The target is the transcriptional regulator YneJ from Enterobacteriaceae, possibly just one domain of it: MDLTQLEMFNAVAEAGSITQAAAIVHRVPSNLTTRLRQLETELGVDLFIRENQRLRLSPAGHNFLRYSQQFSR

The starting binder is an antibody Fv: VH: QLQLQESGPGLVKPSETLTLTCTVSGGSSSYLFVKWVWIRQPPGKGLEWIGHILLGIATNYNPSLKSRVTVSVDTSKNQFSLKLNSVAATDTALYYCARTDLFSEYYTIDIWGQGTLVTVSS VL: QSALTQPASVSGSPGQSITISCTGTSSDIGDYNSVSWYQQHPGKAPELMIYKDSNRPSGVSDRFSGSKSGNTASLTISGLQAEDEADYYCSSLARDYGYVFGGGTKLTVL

Computed backbone of the complex, before any changes:
């Protein structure tokens, strides 16, 4: 898990969209999808739920967001 | 310098419950973003993942063992535990505790205990 | 269990190079699954040799190299030495969030 994955996670959590988050972090959408799936695999849990064509945080996603905010730079 | 040490019975009777404890020493790392892992190895055979816990985030078990296994953490004692119900001869193995630090460069199981042999026999 | 497939054994003479393969399904080894390799000497715990497909931990000889292409990972050991005689396991985090291990490969030197 690295800072780039955390930035990508935060961008998707705010935007609710891979495409919009990719633009915010200056990456292609396929790179975000791959890097976030790697993060979910490393954590052992899905961070997002697709609901009505948008992404929302799962219960674990909310906990991960809260714990990652305790990890400040 | 983090060290893991397994402890528990060397012999368990069939149908009983196996309980193993892993004691964590030599570090004061946060329990956030650390997976605590149990792995076993039957004599002369390969490695088998049993399960792991990422405290507050996820608990995952091997589907073949899921109905019988529980992994837990006691942060006050610097310990994590394995409980395997209804053991049989096929549960005879060397049991390892291990860890993954998600903030480490490695992103994988990088620290292993020495292993403890558990024999299931009448 | 979704096992990663490894050859049961490989052998080589001192100074030669050998390669151990590790093949799985796309859910076990794919675009977002990192492969690790472990060396296990008799009576000892496994030790990490390769992480994230191709990286070496500090203290691991550059004679050990890893690669991944498609659903196959490879461990290559160059300049074989007697102490390389051990069991070798590949491992990944599968898409179902479980660790999977290969069946292991026994390396014999000479």
């Amino acid at each position: 898990m690295d800072l780039t994955q955390l930035e990508m996670f935060n961008a998707v959590a705010e935007a609710g969209s891979i495409t919009q988050a990719a633009a915010i972090v200056h990456r292609v959408p396929s790179n975000l999808t791959t890097r976030l799936r790697q993060l979910e695999t490393e954590l052992g849990v899905d961070l997002f739920i697709r609901e009505n064509q948008r992404l929302r945080l799962s219960p674990a996603g909310h906990n991960f967001l809260r714990y990652s905010q305790q990890f400040s730079r | 310098q983090l060290q893991l040490q397994e402890s528990g019975p060397g012999l368990v009777k069939p149908s009983e419950t196996l309980t193993l404890t892993c004691t964590v020493s030599g570090g004061s790392s946060s329990y956030l973003f650390v997976k605590w892992v149990w792995i076993r190895q039957p004599p002369g055979k390969g490695l088998e993942w049993i399960g792991h816990i990422l405290l507050g985030i996820a608990t995952n078990y091997n589907p073949s063992l899921k109905s019988r296994v529980t992994v837990s953490v006691d942060t006050s004692k610097n310990q994590f535990s394995l409980k395997l119900n209804s053991v049989a001869a096929t549960d005879t193995a060397l049991y390892y505790c291990a860890r993954t630090d998600l903030f480490s460069e490695y992103y994988t199981i990088d620290i292993w205990g020495q292993g403890t042999l558990v024999t299931v026999s009448s | 269990q979704s096992a990663l497939t490894q050859p049961a054994s490989v052998s080589g003479s001192p100074g030669q190079s050998i390669t151990i393969s590790c093949t799985g399904t796309s859910s076990d080894i794919g675009d977002y699954n990192s492969v690790s390799w472990y060396q296990q000497h008799p009576g000892k715990a496994p030790e990490l040799m390769i992480y994230k497909d191709s990286n070496r931990p500090s203290g691991v000889s550059d004679r050990f190299s890893g690669s991944k292409s498609g659903n196959t990972a490879s461990l290559t050991i160059s300049g074989l030495q007697a102490e390389d005689e051990a069991d070798y396991y590949c491992s990944s985090l599968a898409r179902d969030y479980g660790y999977v291990f290969g069946g292991g490969t026994k390396l014999t030197v000479l």

Binder residues are marked VH or VL, and unmarked residues belong to the target. Numbering runs sequentially along each chain.

The site combines helical residues, including L6, E42, L43, N63, F64, Y67 and F71, with loop residues M1, D2, G44 and V45. Much of it is hydrophobic, with acidic side chains and backbone groups offering polar partners. All structures and effects described here come from computation, with no experimental measurement.

## Variant 1

Problem: In CDR-H2, VH L54 rests against L43, while VH L55 grazes Y67. True or false: relative to the start, VH L54->W with VH L55->F is predicted to favor binding.

Solution: False; the pair is predicted to disfavor it. The complex cannot be modelled reliably. The rings may be too bulky, though neither can be blamed alone.

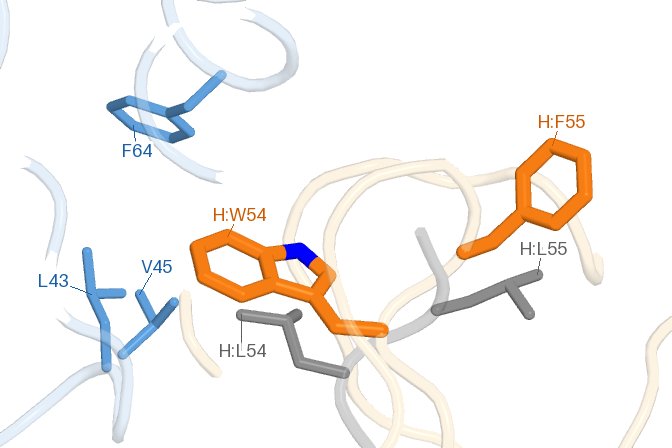
VH L54->W and VH L55->F near L43, V45 and F64, with old side chains gray, new ones orange and target residues blue. Here and below, any dashes link polar atoms that lie close in one sampled model; the text follows the consensus of the predictions, so the two can differ.

## Variant 2

Problem: VH A58 lies against V45. Should the VH A58->V variant be considered a downgrade from the running best?

Solution: Yes, a large predicted downgrade. No dependable binding arrangement emerges, suggesting that the space holding alanine's methyl group cannot take a branched side chain.

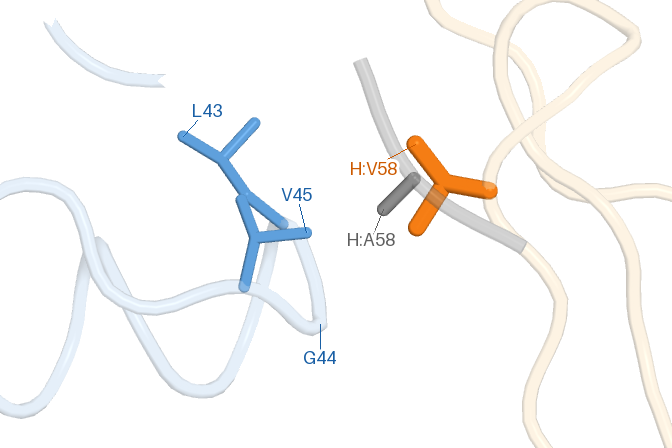
VH A58->V beside L43, G44 and V45.

## Variant 3

Problem: VH Y107, in CDR-H3, leans on E42. Would the VH Y107->N variant bind better or worse than the running best?

Solution: Better, by prediction, and it becomes the running best. Asparagine hydrogen-bonds to E42, whose carboxylate probably prefers a well-placed amide to an aromatic ring.

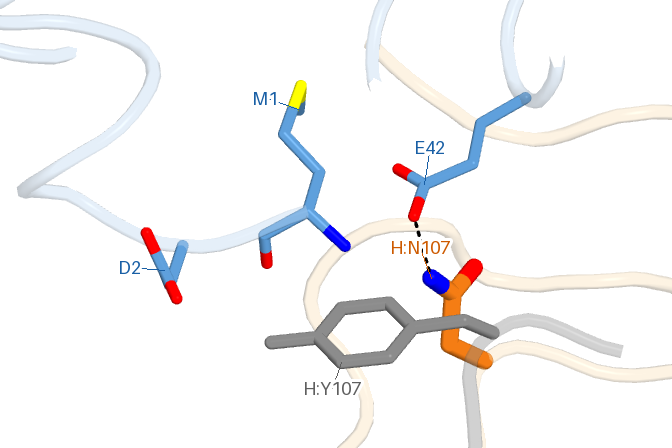
VH Y107->N with M1, D2 and E42.

## Variant 4

Problem: VL L93, in CDR-L3, touches T41 and E42. True or false: VL L93->D would favor binding.

Solution: False; predicted binding is essentially unaffected, and leucine stays. Aspartate finds no lasting partner, and the hydrogen bond from the VL D31 backbone to Q38 disappears. These contacts apparently contribute little.

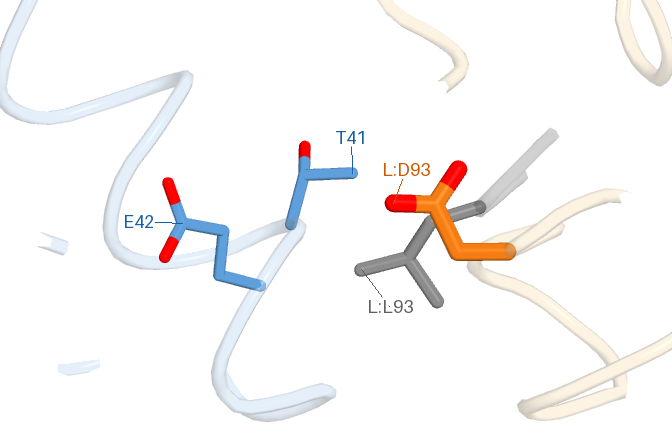
VL L93->D near T41 and E42.

## Variant 5

Problem: VH N60, in CDR-H2, sits against G44 and hydrogen-bonds to its backbone. We would like to know whether VH N60->T is a downgrade.

Solution: Yes, it is predicted to be. Threonine makes no stable contact and VH A58 loses V45, although the VH L55 backbone gains a hydrogen bond to Y67. Threonine is probably too short to reach G44.

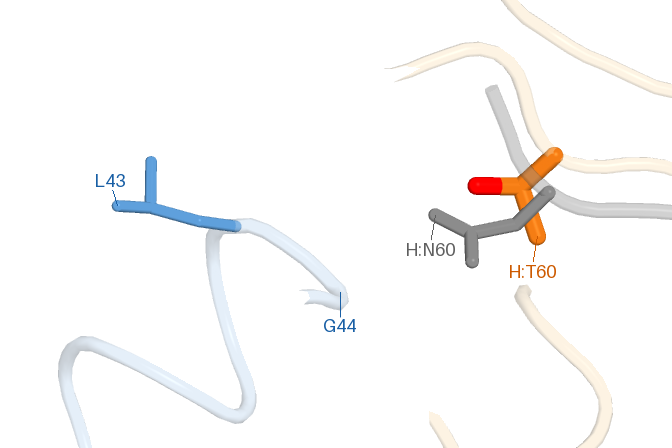
VH N60->T beside L43 and G44.

## Variant 6

Problem: VH L102, in CDR-H3, nestles against M1 and E42, and its backbone hydrogen-bonds to that of M1. Would the VH L102->Y variant bind the target better or worse than the running best?

Solution: Far worse, as modelled, with no trustworthy placement of the binder. The longer, rigid side chain may crowd this spot and pull the backbones apart.

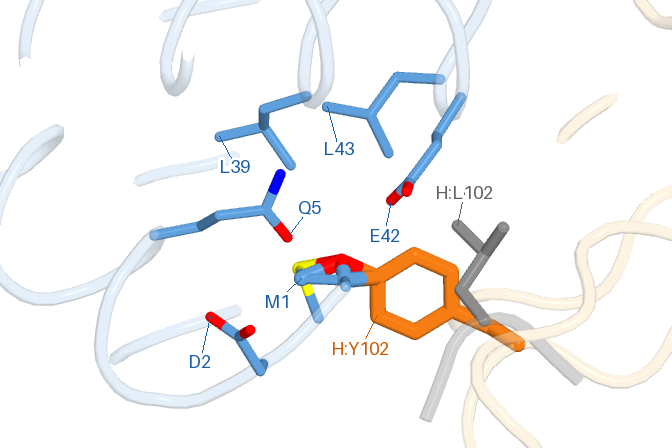
VH L102->Y among M1, L39, E42 and L43.

## Variant 7

Problem: VL Y32, in CDR-L1, covers T34, R37 and Q38. True or false: VL Y32->T would favor binding.

Solution: False; computed binding hardly moves, and tyrosine stays. Threonine loses that patch, while VL D31 loses its bond to Q38 and VL L93 its contact with E42. This edge of the interface seems dispensable.

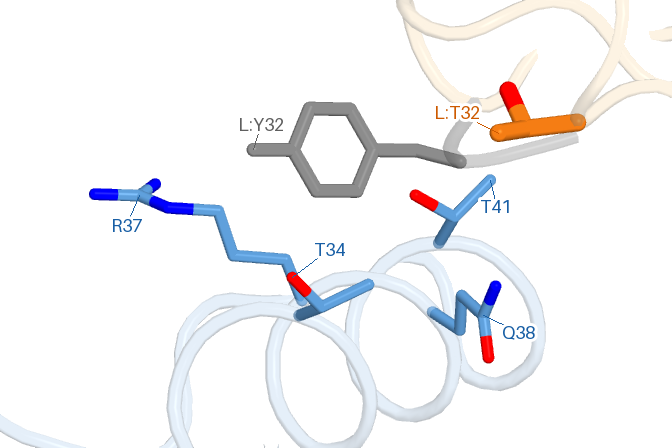
VL Y32->T near T34, R37 and Q38.

## Variant 8

Problem: VH A58->Y puts an aromatic ring where alanine meets V45. Is this variant a downgrade from the running best?

Solution: Yes, a severe one in the prediction, leaving the binder's position uncertain. Since valine also fares badly, lack of room is the likely cause.

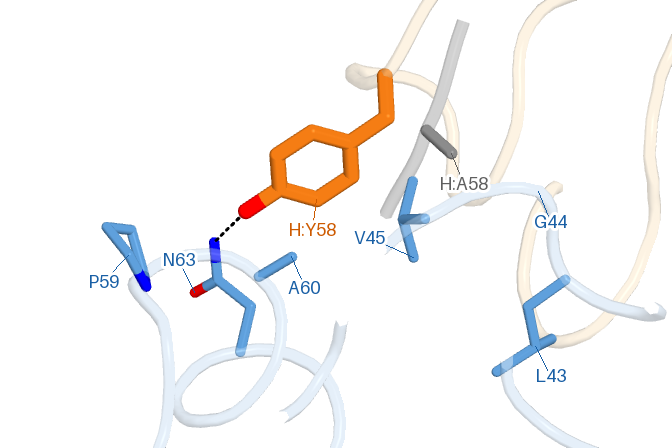
VH A58->Y with V45, P59, A60 and N63.

## Variant 9

Problem: The backbone of VH G56, in CDR-H2, hydrogen-bonds to N63, while VH L102 contacts M1 and E42. Would a variant combining VH G56->L and VH L102->Y bind better or worse than the running best?

Solution: Much worse binding is expected, and no convincing complex forms. VH L102->Y is very damaging alone, so the effect of replacing glycine remains unknown.

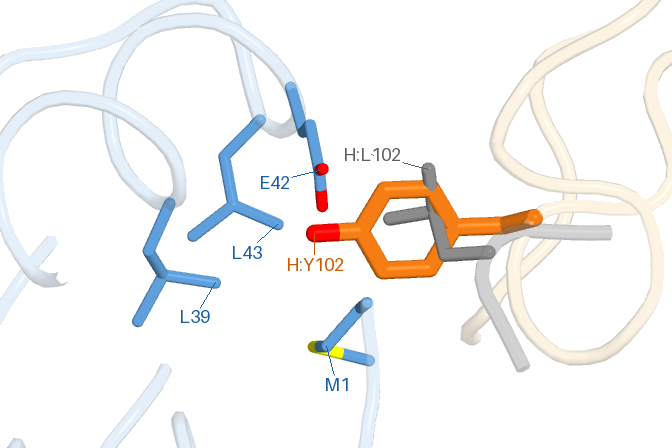
VH L102->Y, one of the two changes, near M1, L39, E42 and L43.

## Variant 10

Problem: VH F103, in CDR-H3, sits among M1, D2, L3, L6 and F71. True or false: VH F103->P would favor binding.

Solution: False; it strongly disfavors predicted binding, and the new contacts cannot be assigned. Proline probably leaves this largely hydrophobic patch unfilled and may also distort the loop.

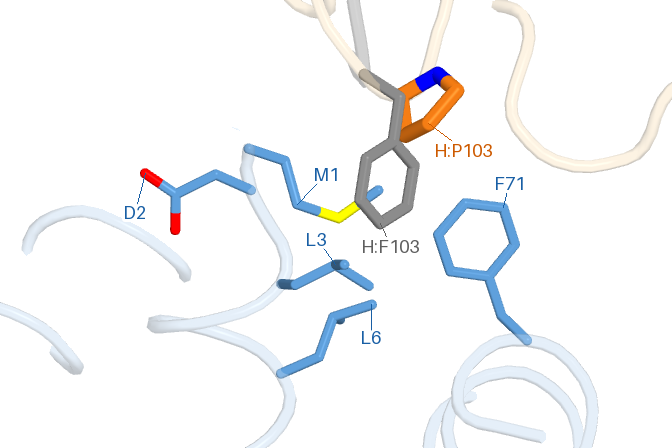
VH F103->P with M1, L3, L6 and F71.

## Variant 11

Problem: VH T100, in CDR-H3, has no consistent contact with the target. Should VH T100->R count as a downgrade?

Solution: No, it is a predicted upgrade and the new running best. Arginine reaches E42 to form a salt bridge, and the VH L55 backbone hydrogen-bonds to Y67. These gains seem to outweigh lost VL contacts with R37, Q38 and E42.

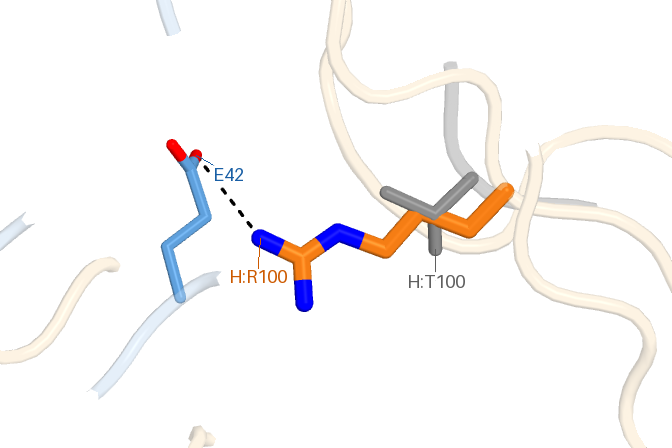
VH T100->R beside E42.

## Variant 12

Problem: VL A94, in CDR-L3, has no regular partner on the target. Would the VL A94->S variant bind better or worse?

Solution: Neither; predicted binding is about the same, and alanine stays. Serine only brushes T41, presumably too lightly to matter.

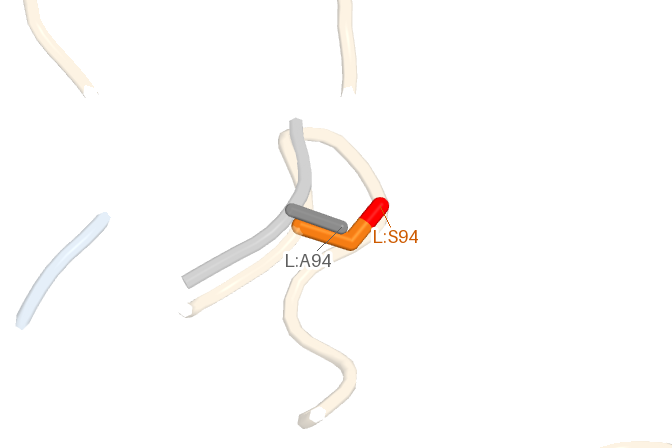
VL A94->S, with no target residue near enough to show.

## Variant 13

Problem: VH F103->W enlarges the ring that contacts M1, D2, L3, L6 and F71. True or false: this change would favor binding.

Solution: False; modelled binding is much the same, so phenylalanine remains. Tryptophan touches the same residues, suggesting that either ring covers the patch adequately.

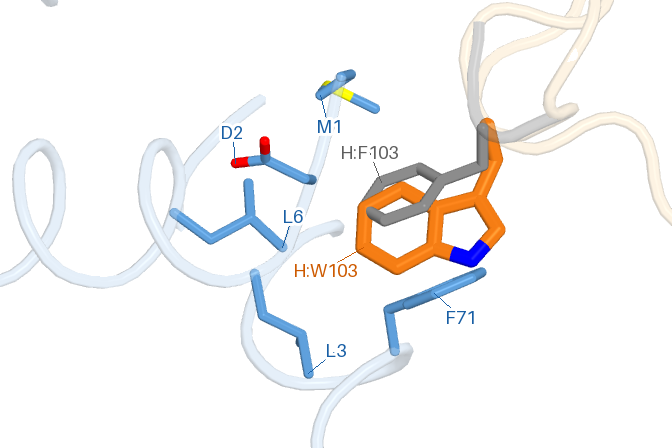
VH F103->W among M1, L3, L6 and F71.

## Variant 14

Problem: In CDR-L3, VL L93 now only skims T41 and E42. VL Y97 lies along T41, G44 and V45 and hydrogen-bonds to D46. Is VL L93->T with VL Y97->F a downgrade?

Solution: No, a computed upgrade, and both changes join the running best. Neither new residue keeps hold of the target, and VH L54 loses L43, so the contacts do not explain the gain.

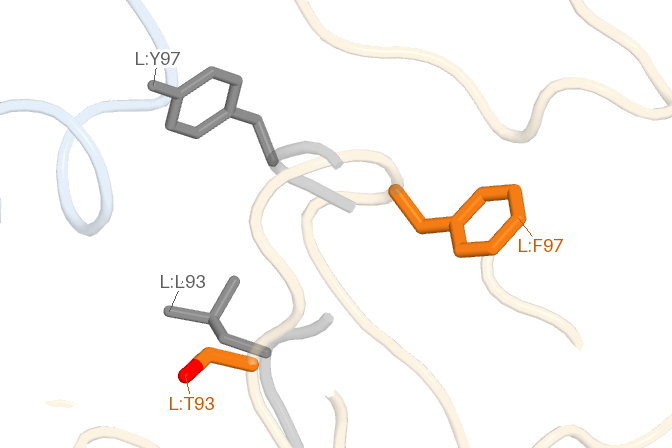
VL L93->T and VL Y97->F, with the old binder overlaid on the new pose and no target residue near enough to show.

## Variant 15

Problem: VH L102 contacts M1 and E42, and VH F103 contacts M1, D2, L3, L6 and F71. Would VH L102->D with VH F103->Y bind better or worse than the running best?

Solution: Far worse, by prediction. Aspartate keeps the backbone bond to M1 but loses leucine's packing, and tyrosine loses L3 and L6. The VH R100 salt bridge breaks, though VL Y32 picks up T34 and R37. An acid near E42 and a hydroxyl in a hydrophobic patch could both hurt, but their effects cannot be separated here.

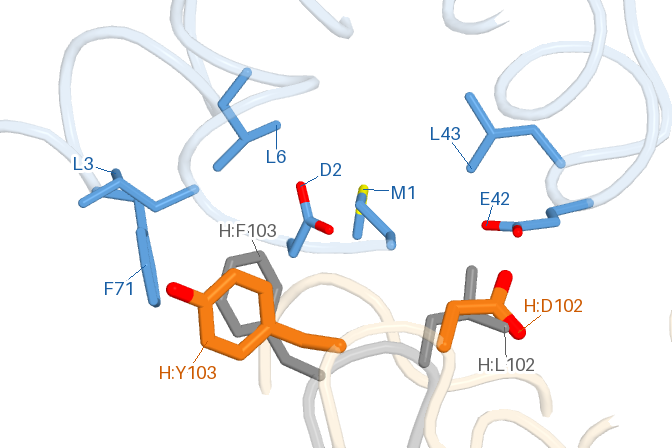
VH L102->D and VH F103->Y with M1, L3, L6, E42 and F71.

## Variant 16

Problem: VL F97 makes no persistent target contact. True or false: restoring the hydroxyl with VL F97->Y would favor binding.

Solution: False; expected binding is about equal, and phenylalanine stays. Tyrosine regains T41, G44 and the hydrogen bond to D46, to little effect. This points to VL L93->T as the likelier source of the gain in variant 14.

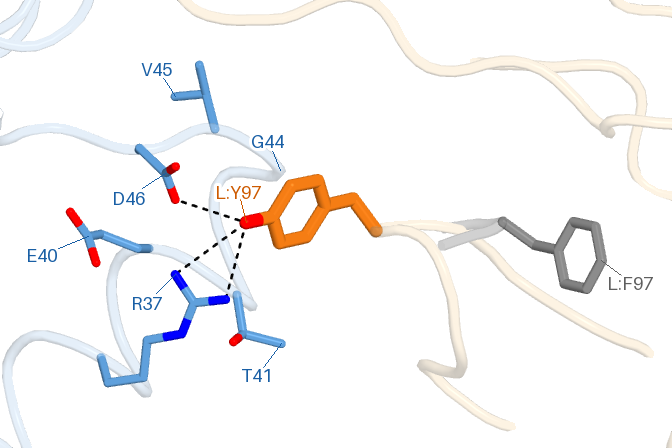
VL F97->Y near T41, G44 and D46, with the old binder overlaid on the new pose.

## The best design and its lessons

Variant 14 is the best overall, with predicted binding far better than the start. It carries VH T100->R, VH Y107->N, VL L93->T and VL Y97->F: VH: QLQLQESGPGLVKPSETLTLTCTVSGGSSSYLFVKWVWIRQPPGKGLEWIGHILLGIATNYNPSLKSRVTVSVDTSKNQFSLKLNSVAATDTALYYCARRDLFSEYNTIDIWGQGTLVTVSS VL: QSALTQPASVSGSPGQSITISCTGTSSDIGDYNSVSWYQQHPGKAPELMIYKDSNRPSGVSDRFSGSKSGNTASLTISGLQAEDEADYYCSSTARDFGYVFGGGTKLTVL

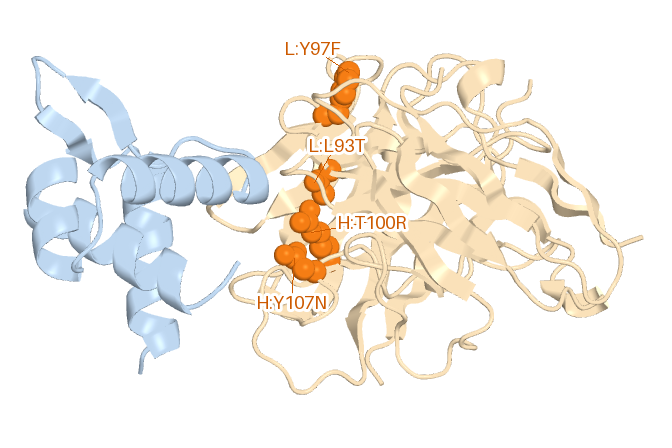
The final complex, with the target pale blue, the binder pale orange and side chains that differ from the start as orange spheres.

The predictions favor an interface carried by VH. In CDR-H3, they favor leucine at VH 102 against M1, phenylalanine or tryptophan at VH 103 against L3, L6 and F71, and polar partners for E42: arginine at VH 100 and asparagine at VH 107. In CDR-H2, they favor a small alanine at VH 58 beside V45 and an asparagine at VH 60 that reaches the G44 backbone. VH F33 and VH I57 cover F64 and Y67, though no variant tests them.

VL contacts appear largely optional, with a possible, unexplained preference for threonine at VL 93. The changes to avoid, as modelled, are extra bulk at VH 58, threonine at VH 60, tyrosine at VH 102, proline at VH 103, paired aromatics at VH 54 and VH 55, and aspartate at VH 102 combined with tyrosine at VH 103.